Designing an antibody Fv against a Dysgonomonas acyltransferase

The target was an acyltransferase from an unclassified Dysgonomonas, possibly a single domain of it, and the binder was an antibody Fv. Every structure and binding outcome here came from computer prediction, not from measurement.

Target: MLKKIVKKILGMEAPKPDLTYLQYIDNKGSHLKNGFALRVDIPVPGKKYVTLGKDSMLSGTIVFESEEGHVSIGNESNFSPGALLICRESIIIEDNVFISWGCTICDHGSHSLYYMDRRDDYQVMLDNYKNQRNINIGKDWDTVDVRPVRICSDAWIGMNTVIMQGVTIGRGAIIGANSVIKQDVPEFTIVAGNPAQTVAKLPNI

Starting design: VH: EVQLQQSGPELVKPGASVKMSCKASGYTFTSYEMHWVKQKPGQGLEWIGYIYPSDGDTKYNEKFKGKATLTSDKSSSTAYMELSSLTSEDSAVYYCARKFVMDYWGQGTLVTVSA VL: DIVMTQSPATLSVTPGDRVSLSCRASQSIIAELHWYRQKSHESPRLLIKYASNLQSGIPSRFSGSGSGSDFTLSINSVEPEDVGVYYCQNNFGYPLTFGSGTKLEIK

Modelled complex:
């Protein structure tokens, strides 16, 4: 009691975790580990943004920058610390998927290829910041390419991999660490690098 | 305000081909998938495939490979589907529907294959 | 292919009734399940996306539940305009597949 009061007065007490994000998750028995975070920038009342199957272990961060998007994670999948899902439309992670440390999976292009549009985006973000609003309020998402991402069952995504919009990672595929994946990966295939190239084929057993 | 305007009914003979259109307005045509769905009279819905207009990428239901060809024209915001080697089994209403979660559907194009 | 099984095939109700329509997937699809209503001579209309998320513009008497392989569409109090065929749709795996439909009728 006294120690806790003194720490609070001196600003030394660890902040309590904010669990209000649980309202956006439909969880059928997966485990939200220490360090898991869900960021819903522009929440829609009553919407479930994330659906989880059974016995998956989630330690990374999931981000929804607009009102849109849904993330599905199946059974017995691992979402490691420092991994990041950035969702505008759909990211599907099936069963028994291993997403290693520091991976980034994004289903959209983020910003326009044309720098003047990016300048306009920045001014909207800056105005929001200065007025204590969420950075992404009023962003024009219609000019941003959006394509769902799927990671099929039994895939292993090596650490610090980037998976771009529209990519399907086939069943049992293995992605080498530090890869950038811009195209579909066939099932039971090892790819690595940037651009990613086939390293080997695996037996389908 | 979103609108998917499909081309009118087609009466065609067996063995011929038909090409129908789906003109989009009220949203950015190139940012999202366009799906095509078949419905035979009095029956359920069958997914044909999609096209992604930005780069022309397509995915087909295996049942329709060789039957259906999906294309688009970015400048006119129009998606197209061509059906080849028509048989009576191809008589149906064909819908276009936008986005991954087919959230808006065209009015449909009736195709009738008659000897 | 993922098979979507709907029941009942036909449901006859009185306005004001609470109804539930069932949809089962042949494998887990997590929550990649959408519901559509098709009125006679019209195109399908999206009602519920991702099993439980009500589409904008759809009346709050509609709701969806379930995940994995078993899903339910509920109508709290049926209105005459709700007549039509209701389809569930797998959006989890390709090919995308629809159930055979449940026809909702007013007595």

The prefixes H: and L: mark the binder's heavy and light chains, and unprefixed residues belong to the target. Numbering is sequential along each chain.

The starting design sat across several strands and their neighbouring loops. The heavy chain's CDR-H1 hydrogen-bonded to D142, while H:D55 and H:D57 in CDR-H2 formed salt bridges with R147. In CDR-H3, H:F100 rested against E89, S90 and P148. The light chain covered the strand residues T51, H70, S72, I92 and R150 and reached the loop holding K47 and K48. This design was the first running best.

Variant 1. H:S54D replaced a CDR-H2 serine that grazed D145. Compared with the running best, the variant showed a predicted loss of affinity. The aspartate made no lasting contact, perhaps because its negative charge was unwelcome beside D145.

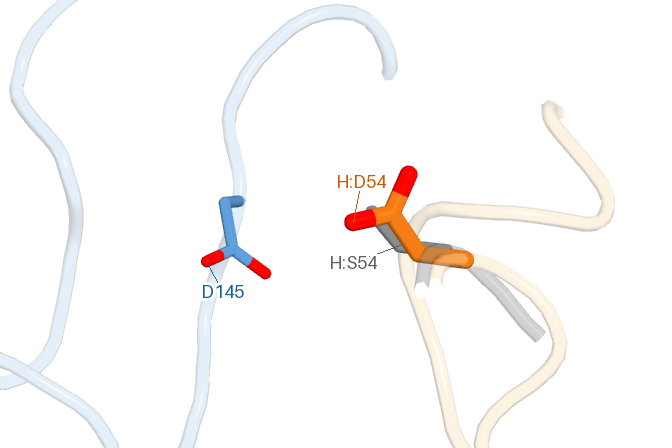
H:S54D is shown near D145, with the old side chain in gray, the new one in orange and target residues in blue. Dashes in these pictures mark polar contacts in a single prediction; the description keeps to bonds found in a majority of the models.

Variant 2. H:Y52F, L:I30R, L:Y50G and L:F92L altered residues that lay against R147, the T51/S72/G74 patch, H70 and I92/E94, respectively. The changes were predicted to hurt binding badly. The variant could not be placed reliably on the target. Losing several packing surfaces at once was a plausible cause, but no single substitution could be blamed.

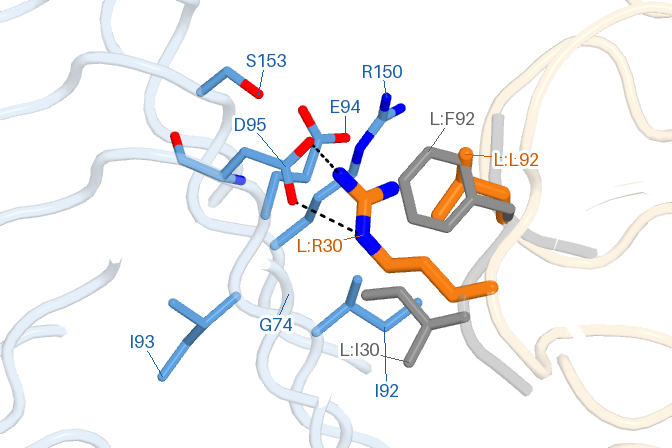
L:I30R and L:F92L are shown with G74, I92, E94 and R150.

Variant 3. L:E32N changed a CDR-L1 glutamate that hydrogen-bonded to S72 and leaned on I92. With it, predicted binding held steady, and the running best stayed. Asparagine kept both contacts, suggesting that a neutral amide could serve S72 as well as a carboxylate. Elsewhere, H:E33 gained a salt bridge with R147.

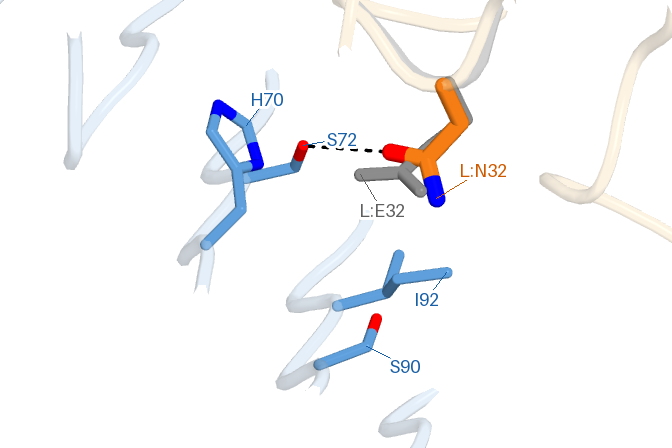
L:E32N is shown with H70, S72, S90 and I92.

Variant 4. H:F100P removed the ring that rested on E89, S90 and P148. The modelled complex showed severely impaired binding and no dependable arrangement. Proline probably could not cover the same surface, and its rigid backbone may also have distorted CDR-H3.

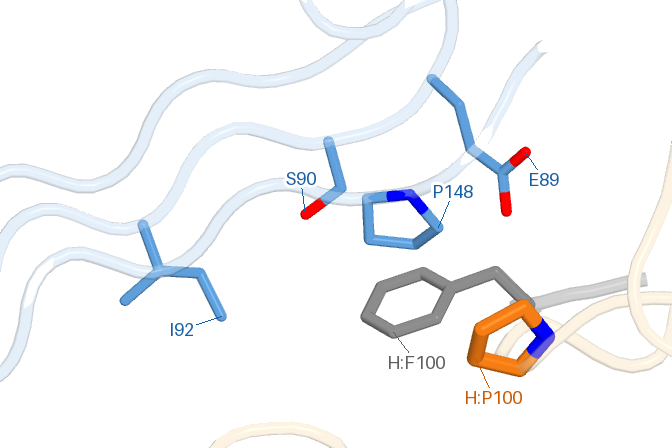
H:F100P is shown with E89, S90, I92 and P148.

Variant 5. H:T28D, H:T30D and H:Y32D came with H:F100Y. H:T28 and H:Y32 had hydrogen-bonded to D142, H:T30 had brushed D145, and H:F100 had covered E89, S90 and P148. The prediction was a much worse binder, whose placement was uncertain. Three new carboxylates facing an acidic loop probably caused repulsion, though the tyrosine's part could not be separated.

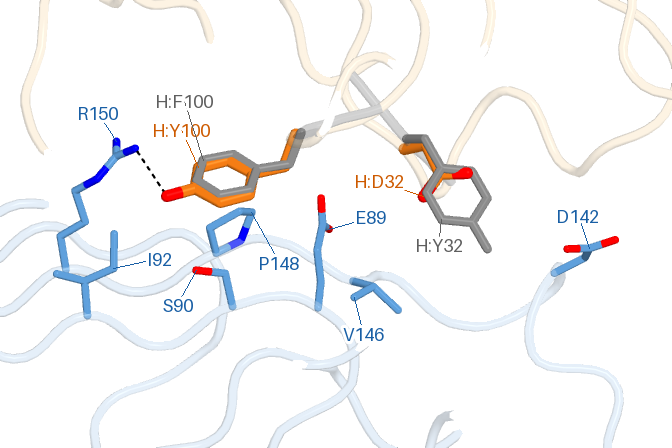
H:F100Y and H:Y32D are shown with E89, S90, D142 and P148.

Variant 6. H:D55S, L:A31D, L:E32A and L:Y50F replaced, in order, partners of R147, T51, S72/I92 and H70/E89. As a result, computed affinity fell sharply. No trustworthy complex emerged. The variant had given up the groups behind a salt bridge and two hydrogen bonds, which together may explain the drop.

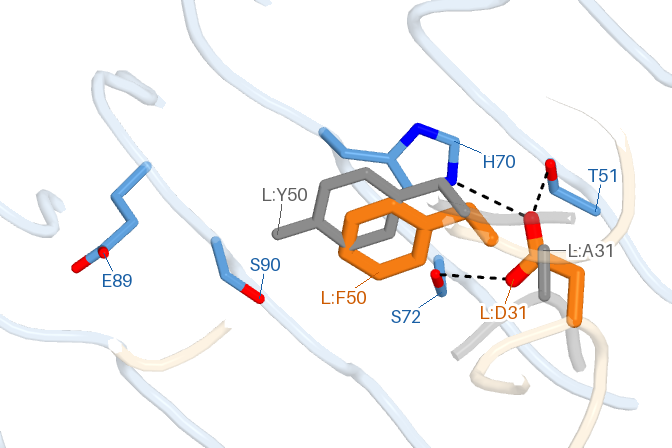
L:A31D and L:Y50F are shown with T51, H70, S72 and E89.

Variant 7. H:T28R, H:K99N, H:F100D and L:I30Q changed a hydrogen-bond partner of D142, a lysine just reaching E89, and the residues covering E89/S90/P148 and T51/S72/G74. Against the running best, the variant showed a large predicted loss of affinity. It bound in a different pose, with H:D100 forming salt bridges to K28 and K48 but lying close to the like-charged D26. The other new residues made little or no contact. The new ion pairs apparently did not replace the original packing.

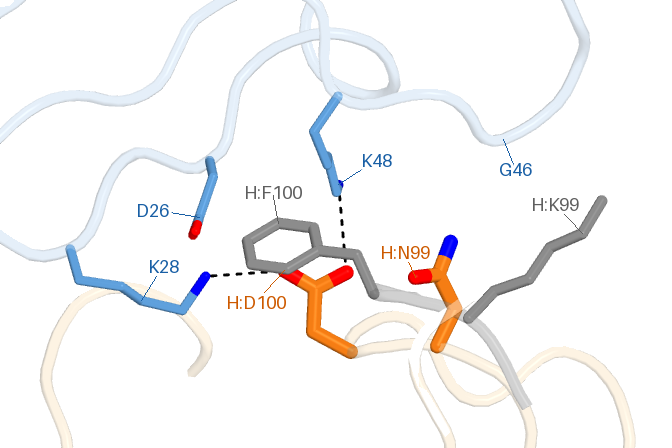
H:F100D and H:K99N are shown with D26, K28, G46 and K48, with the earlier binder laid onto this variant's pose.

Variant 8. H:F100N put a small polar amide in place of the ring on E89, S90 and P148. The change was predicted to hurt binding greatly. Asparagine only skimmed E89 and P148, while H:K99 settled against E89, near the like-charged R88. Even though H:E33 gained a salt bridge with R147, the ring's broad nonpolar face seemed hard to do without.

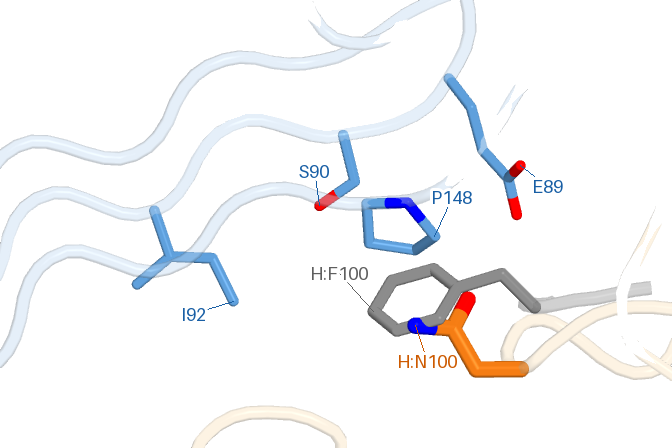
H:F100N is shown with E89, S90, I92 and P148.

Variant 9. H:S31H, H:Y52F, L:S52R and L:N53Y came together. H:S31 had bonded to the D142 backbone, H:Y52 had lain on R147, L:S52 had grazed K48, and L:N53 had touched K47 and bonded to the K48 backbone. With these substitutions, predicted binding weakened drastically, and no convincing pose was found. Bulkier residues at backbone contacts, or an arginine facing lysines, might have been responsible.

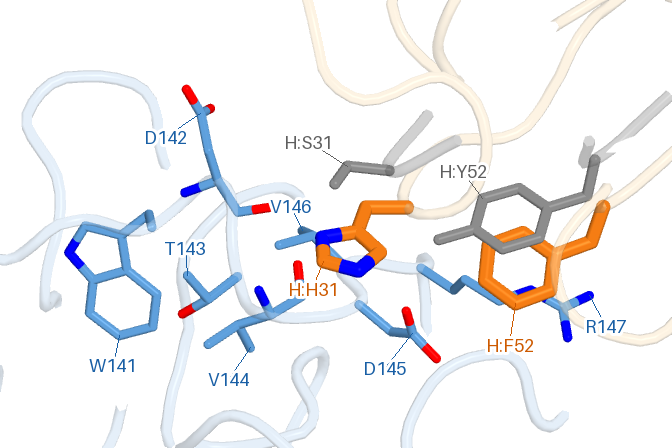
H:S31H and H:Y52F are shown with D142, D145, V146 and R147.

Variant 10. L:E32L returned to the glutamate that bonded to S72 and touched I92. Following it, the complex showed impaired binding in the prediction. Leucine kept the I92 contact but could not hydrogen-bond to S72. H:F100 reached I92, and L:I30 left T51. Set beside variant 3, this suggested that hydrogen bonding mattered more here than charge.

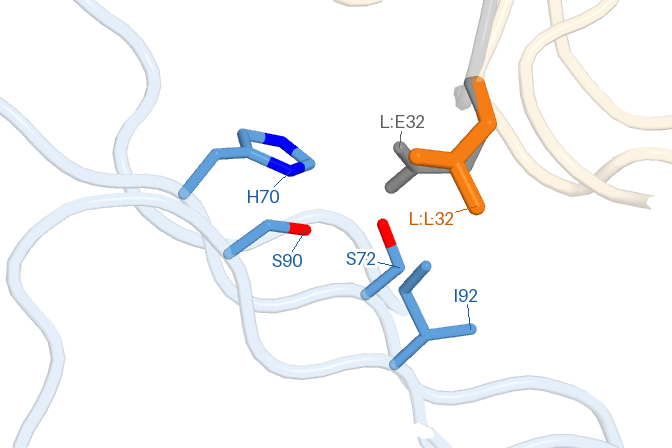
L:E32L is shown with H70, S72, S90 and I92.

Variant 11. H:M102L, L:A31G, L:E32N and L:K49R were combined. H:M102 had made no stable contact, L:A31 had rested on T51, L:E32 had engaged S72 and I92, and the framework residue L:K49 had formed a salt bridge with E68. The prediction was a better binder, and all four substitutions were carried forward in the new running best. L:N32 kept its contacts and H:F100 extended onto I92. However, L:G31 and L:R49 touched the target only lightly, H:L102 stayed clear of it, and L:Y50 lost its bond to the E89 backbone. The contacts did not clearly explain the gain, and L:E32N alone had been neutral.

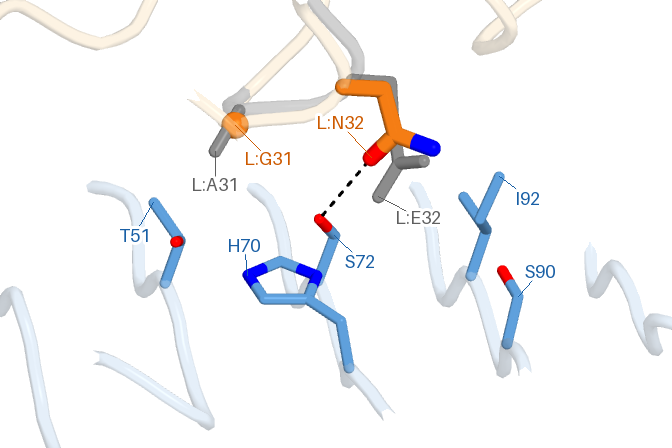
L:E32N and L:A31G are shown with T51, H70, S72 and I92.

Variant 12. H:Y52W, H:D55N, L:R49Q and L:Y50V came next. In the running best, H:Y52 bonded to D145 and lay against it and R147, H:D55 and L:R49 grazed R147 and E68, and L:Y50 rested on H70. As a result of these substitutions, predicted affinity decreased. Tryptophan covered V146, R147 and P148 without the D145 bond, valine still touched H70, and both new amides made only faint contact. H:Y50 lost a hydrogen bond to R147 and H:E33 came near the like-charged E89, either of which may have contributed.

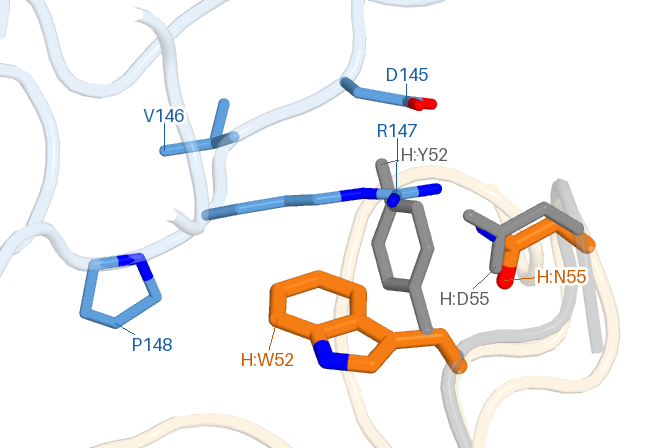
H:Y52W and H:D55N are shown with D145, V146, R147 and P148.

Variant 13. H:F100M replaced a residue that now lay against E89, S90, I92 and P148 and bonded to E89 through its backbone. Relative to the running best, the variant showed a steep loss of computed affinity. Methionine retained only the P148 contact. Hydrophobicity alone therefore seemed insufficient, and the flat, rigid shape of phenylalanine probably mattered.

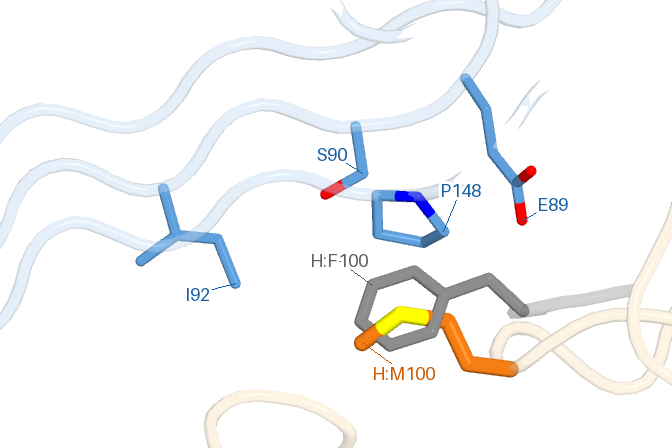
H:F100M is shown with E89, S90, I92 and P148.

Variant 14. H:D57E, H:F100L, L:Y50Q and L:G93N altered a salt bridge to R147, the ring on E89/S90/I92/P148, a contact with H70 and a glancing touch on R150. The changes were predicted to hurt binding severely. H:E57 kept the salt bridge but approached the like-charged D184, and the two light-chain contacts persisted. Leucine kept the backbone bond to E89 but packed only against P148. That echoed variant 13, although leucine was not tested alone.

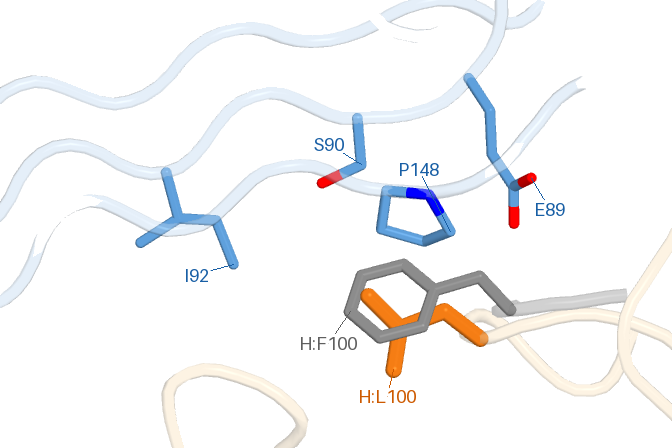
H:F100L is shown with E89, S90, I92 and P148.

Variant 15. H:E33M replaced a CDR-H1 glutamate that formed a salt bridge with R147 in the running best. With it, predicted binding improved, and the variant became the running best. Methionine settled on P148. R147 lost its bonds to H:Y50 and H:D57 but gained a hydrogen bond from H:S54 and a salt bridge with H:D55. Proline's nonpolar ring probably suited methionine, while R147 could find partners elsewhere.

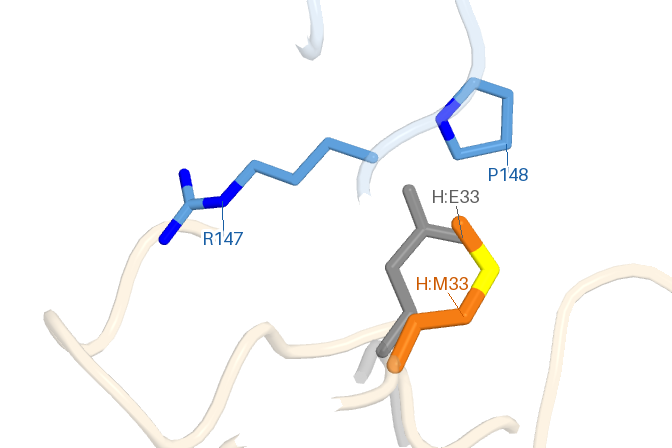
H:E33M is shown with R147 and P148.

Variant 16. H:T28N changed a CDR-H1 threonine that touched and hydrogen-bonded to D142. The modelled complex showed essentially unchanged binding, and the substitution was not kept. Asparagine made the same contacts, so either small hydrogen-bond donor appeared adequate.

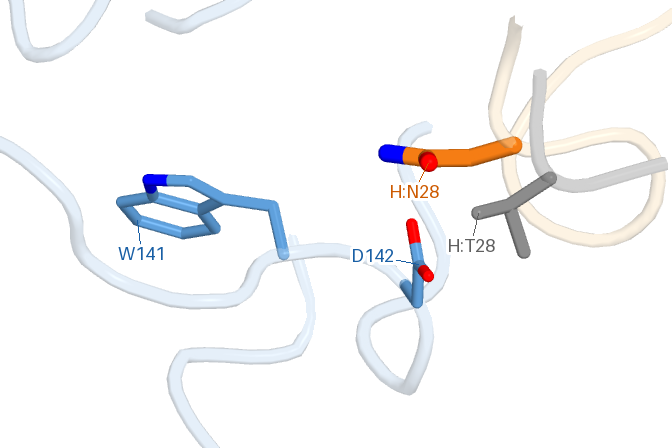
H:T28N is shown with W141 and D142.

Variant 17. L:N32L removed the amide that hydrogen-bonded to S72. The prediction was a worse binder. Leucine lay against S72 and I92 without that bond, L:I30 slipped off T51 and S72, and H:S54 lost a bond to D145. As in variant 10, extra nonpolar bulk seemed a poor exchange for the hydrogen bond.

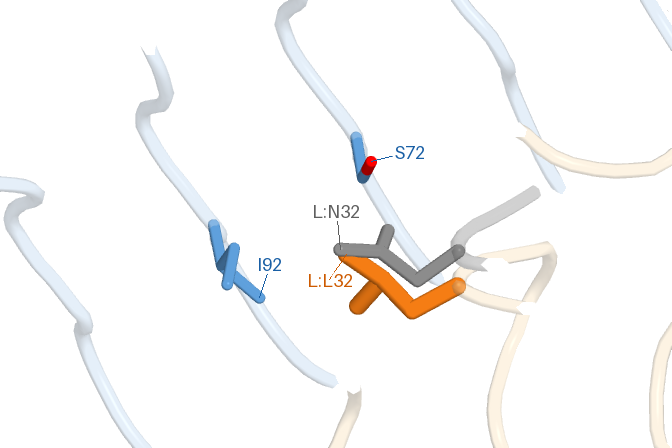
L:N32L is shown with S72 and I92.

The best design overall was variant 15, which carried H:E33M, H:M102L, L:A31G, L:E32N and L:K49R. It was predicted to bind better than the starting design, and its interface was modelled with confidence.

Final design: VH: EVQLQQSGPELVKPGASVKMSCKASGYTFTSYMMHWVKQKPGQGLEWIGYIYPSDGDTKYNEKFKGKATLTSDKSSSTAYMELSSLTSEDSAVYYCARKFVLDYWGQGTLVTVSA VL: DIVMTQSPATLSVTPGDRVSLSCRASQSIIGNLHWYRQKSHESPRLLIRYASNLQSGIPSRFSGSGSGSDFTLSINSVEPEDVGVYYCQNNFGYPLTFGSGTKLEIK

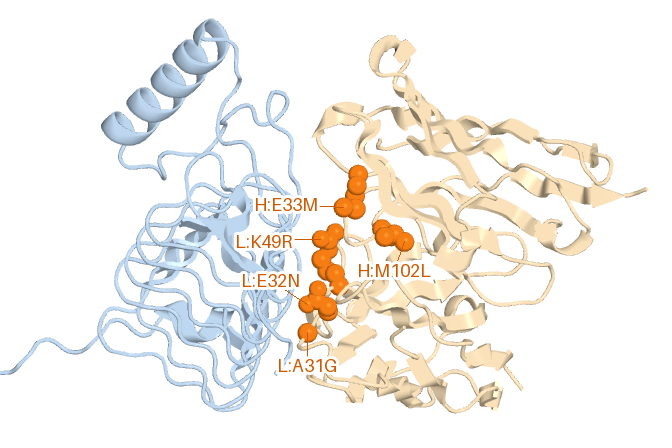
The whole final complex is shown with the target in pale blue, the binder in pale orange and the side chains that differ from the start as orange spheres.

The predictions favored, above all, phenylalanine at H:100, spanning E89, S90, I92 and P148. Proline, asparagine and methionine each cost a great deal there. They also favored nonpolar methionine over glutamate at H:33 beside P148, a hydrogen-bonding asparagine or glutamate at L:32 for S72, and a small donor such as threonine or asparagine at H:28 for D142. Serine suited H:54, where it ended up bonding to D145 and R147.

H:Y52 and H:D55 on R147, L:I30 on the T51/S72 patch, L:Y50 on H70, L:N53 on K47/K48 and L:F92 on I92, E94 and R150 also carried the final interface. They were changed only in groups, so their individual worth remained uncertain. The predictions argued against adding acids beside D142 and D145, placing leucine at L:32, and giving up the phenylalanine ring at H:100.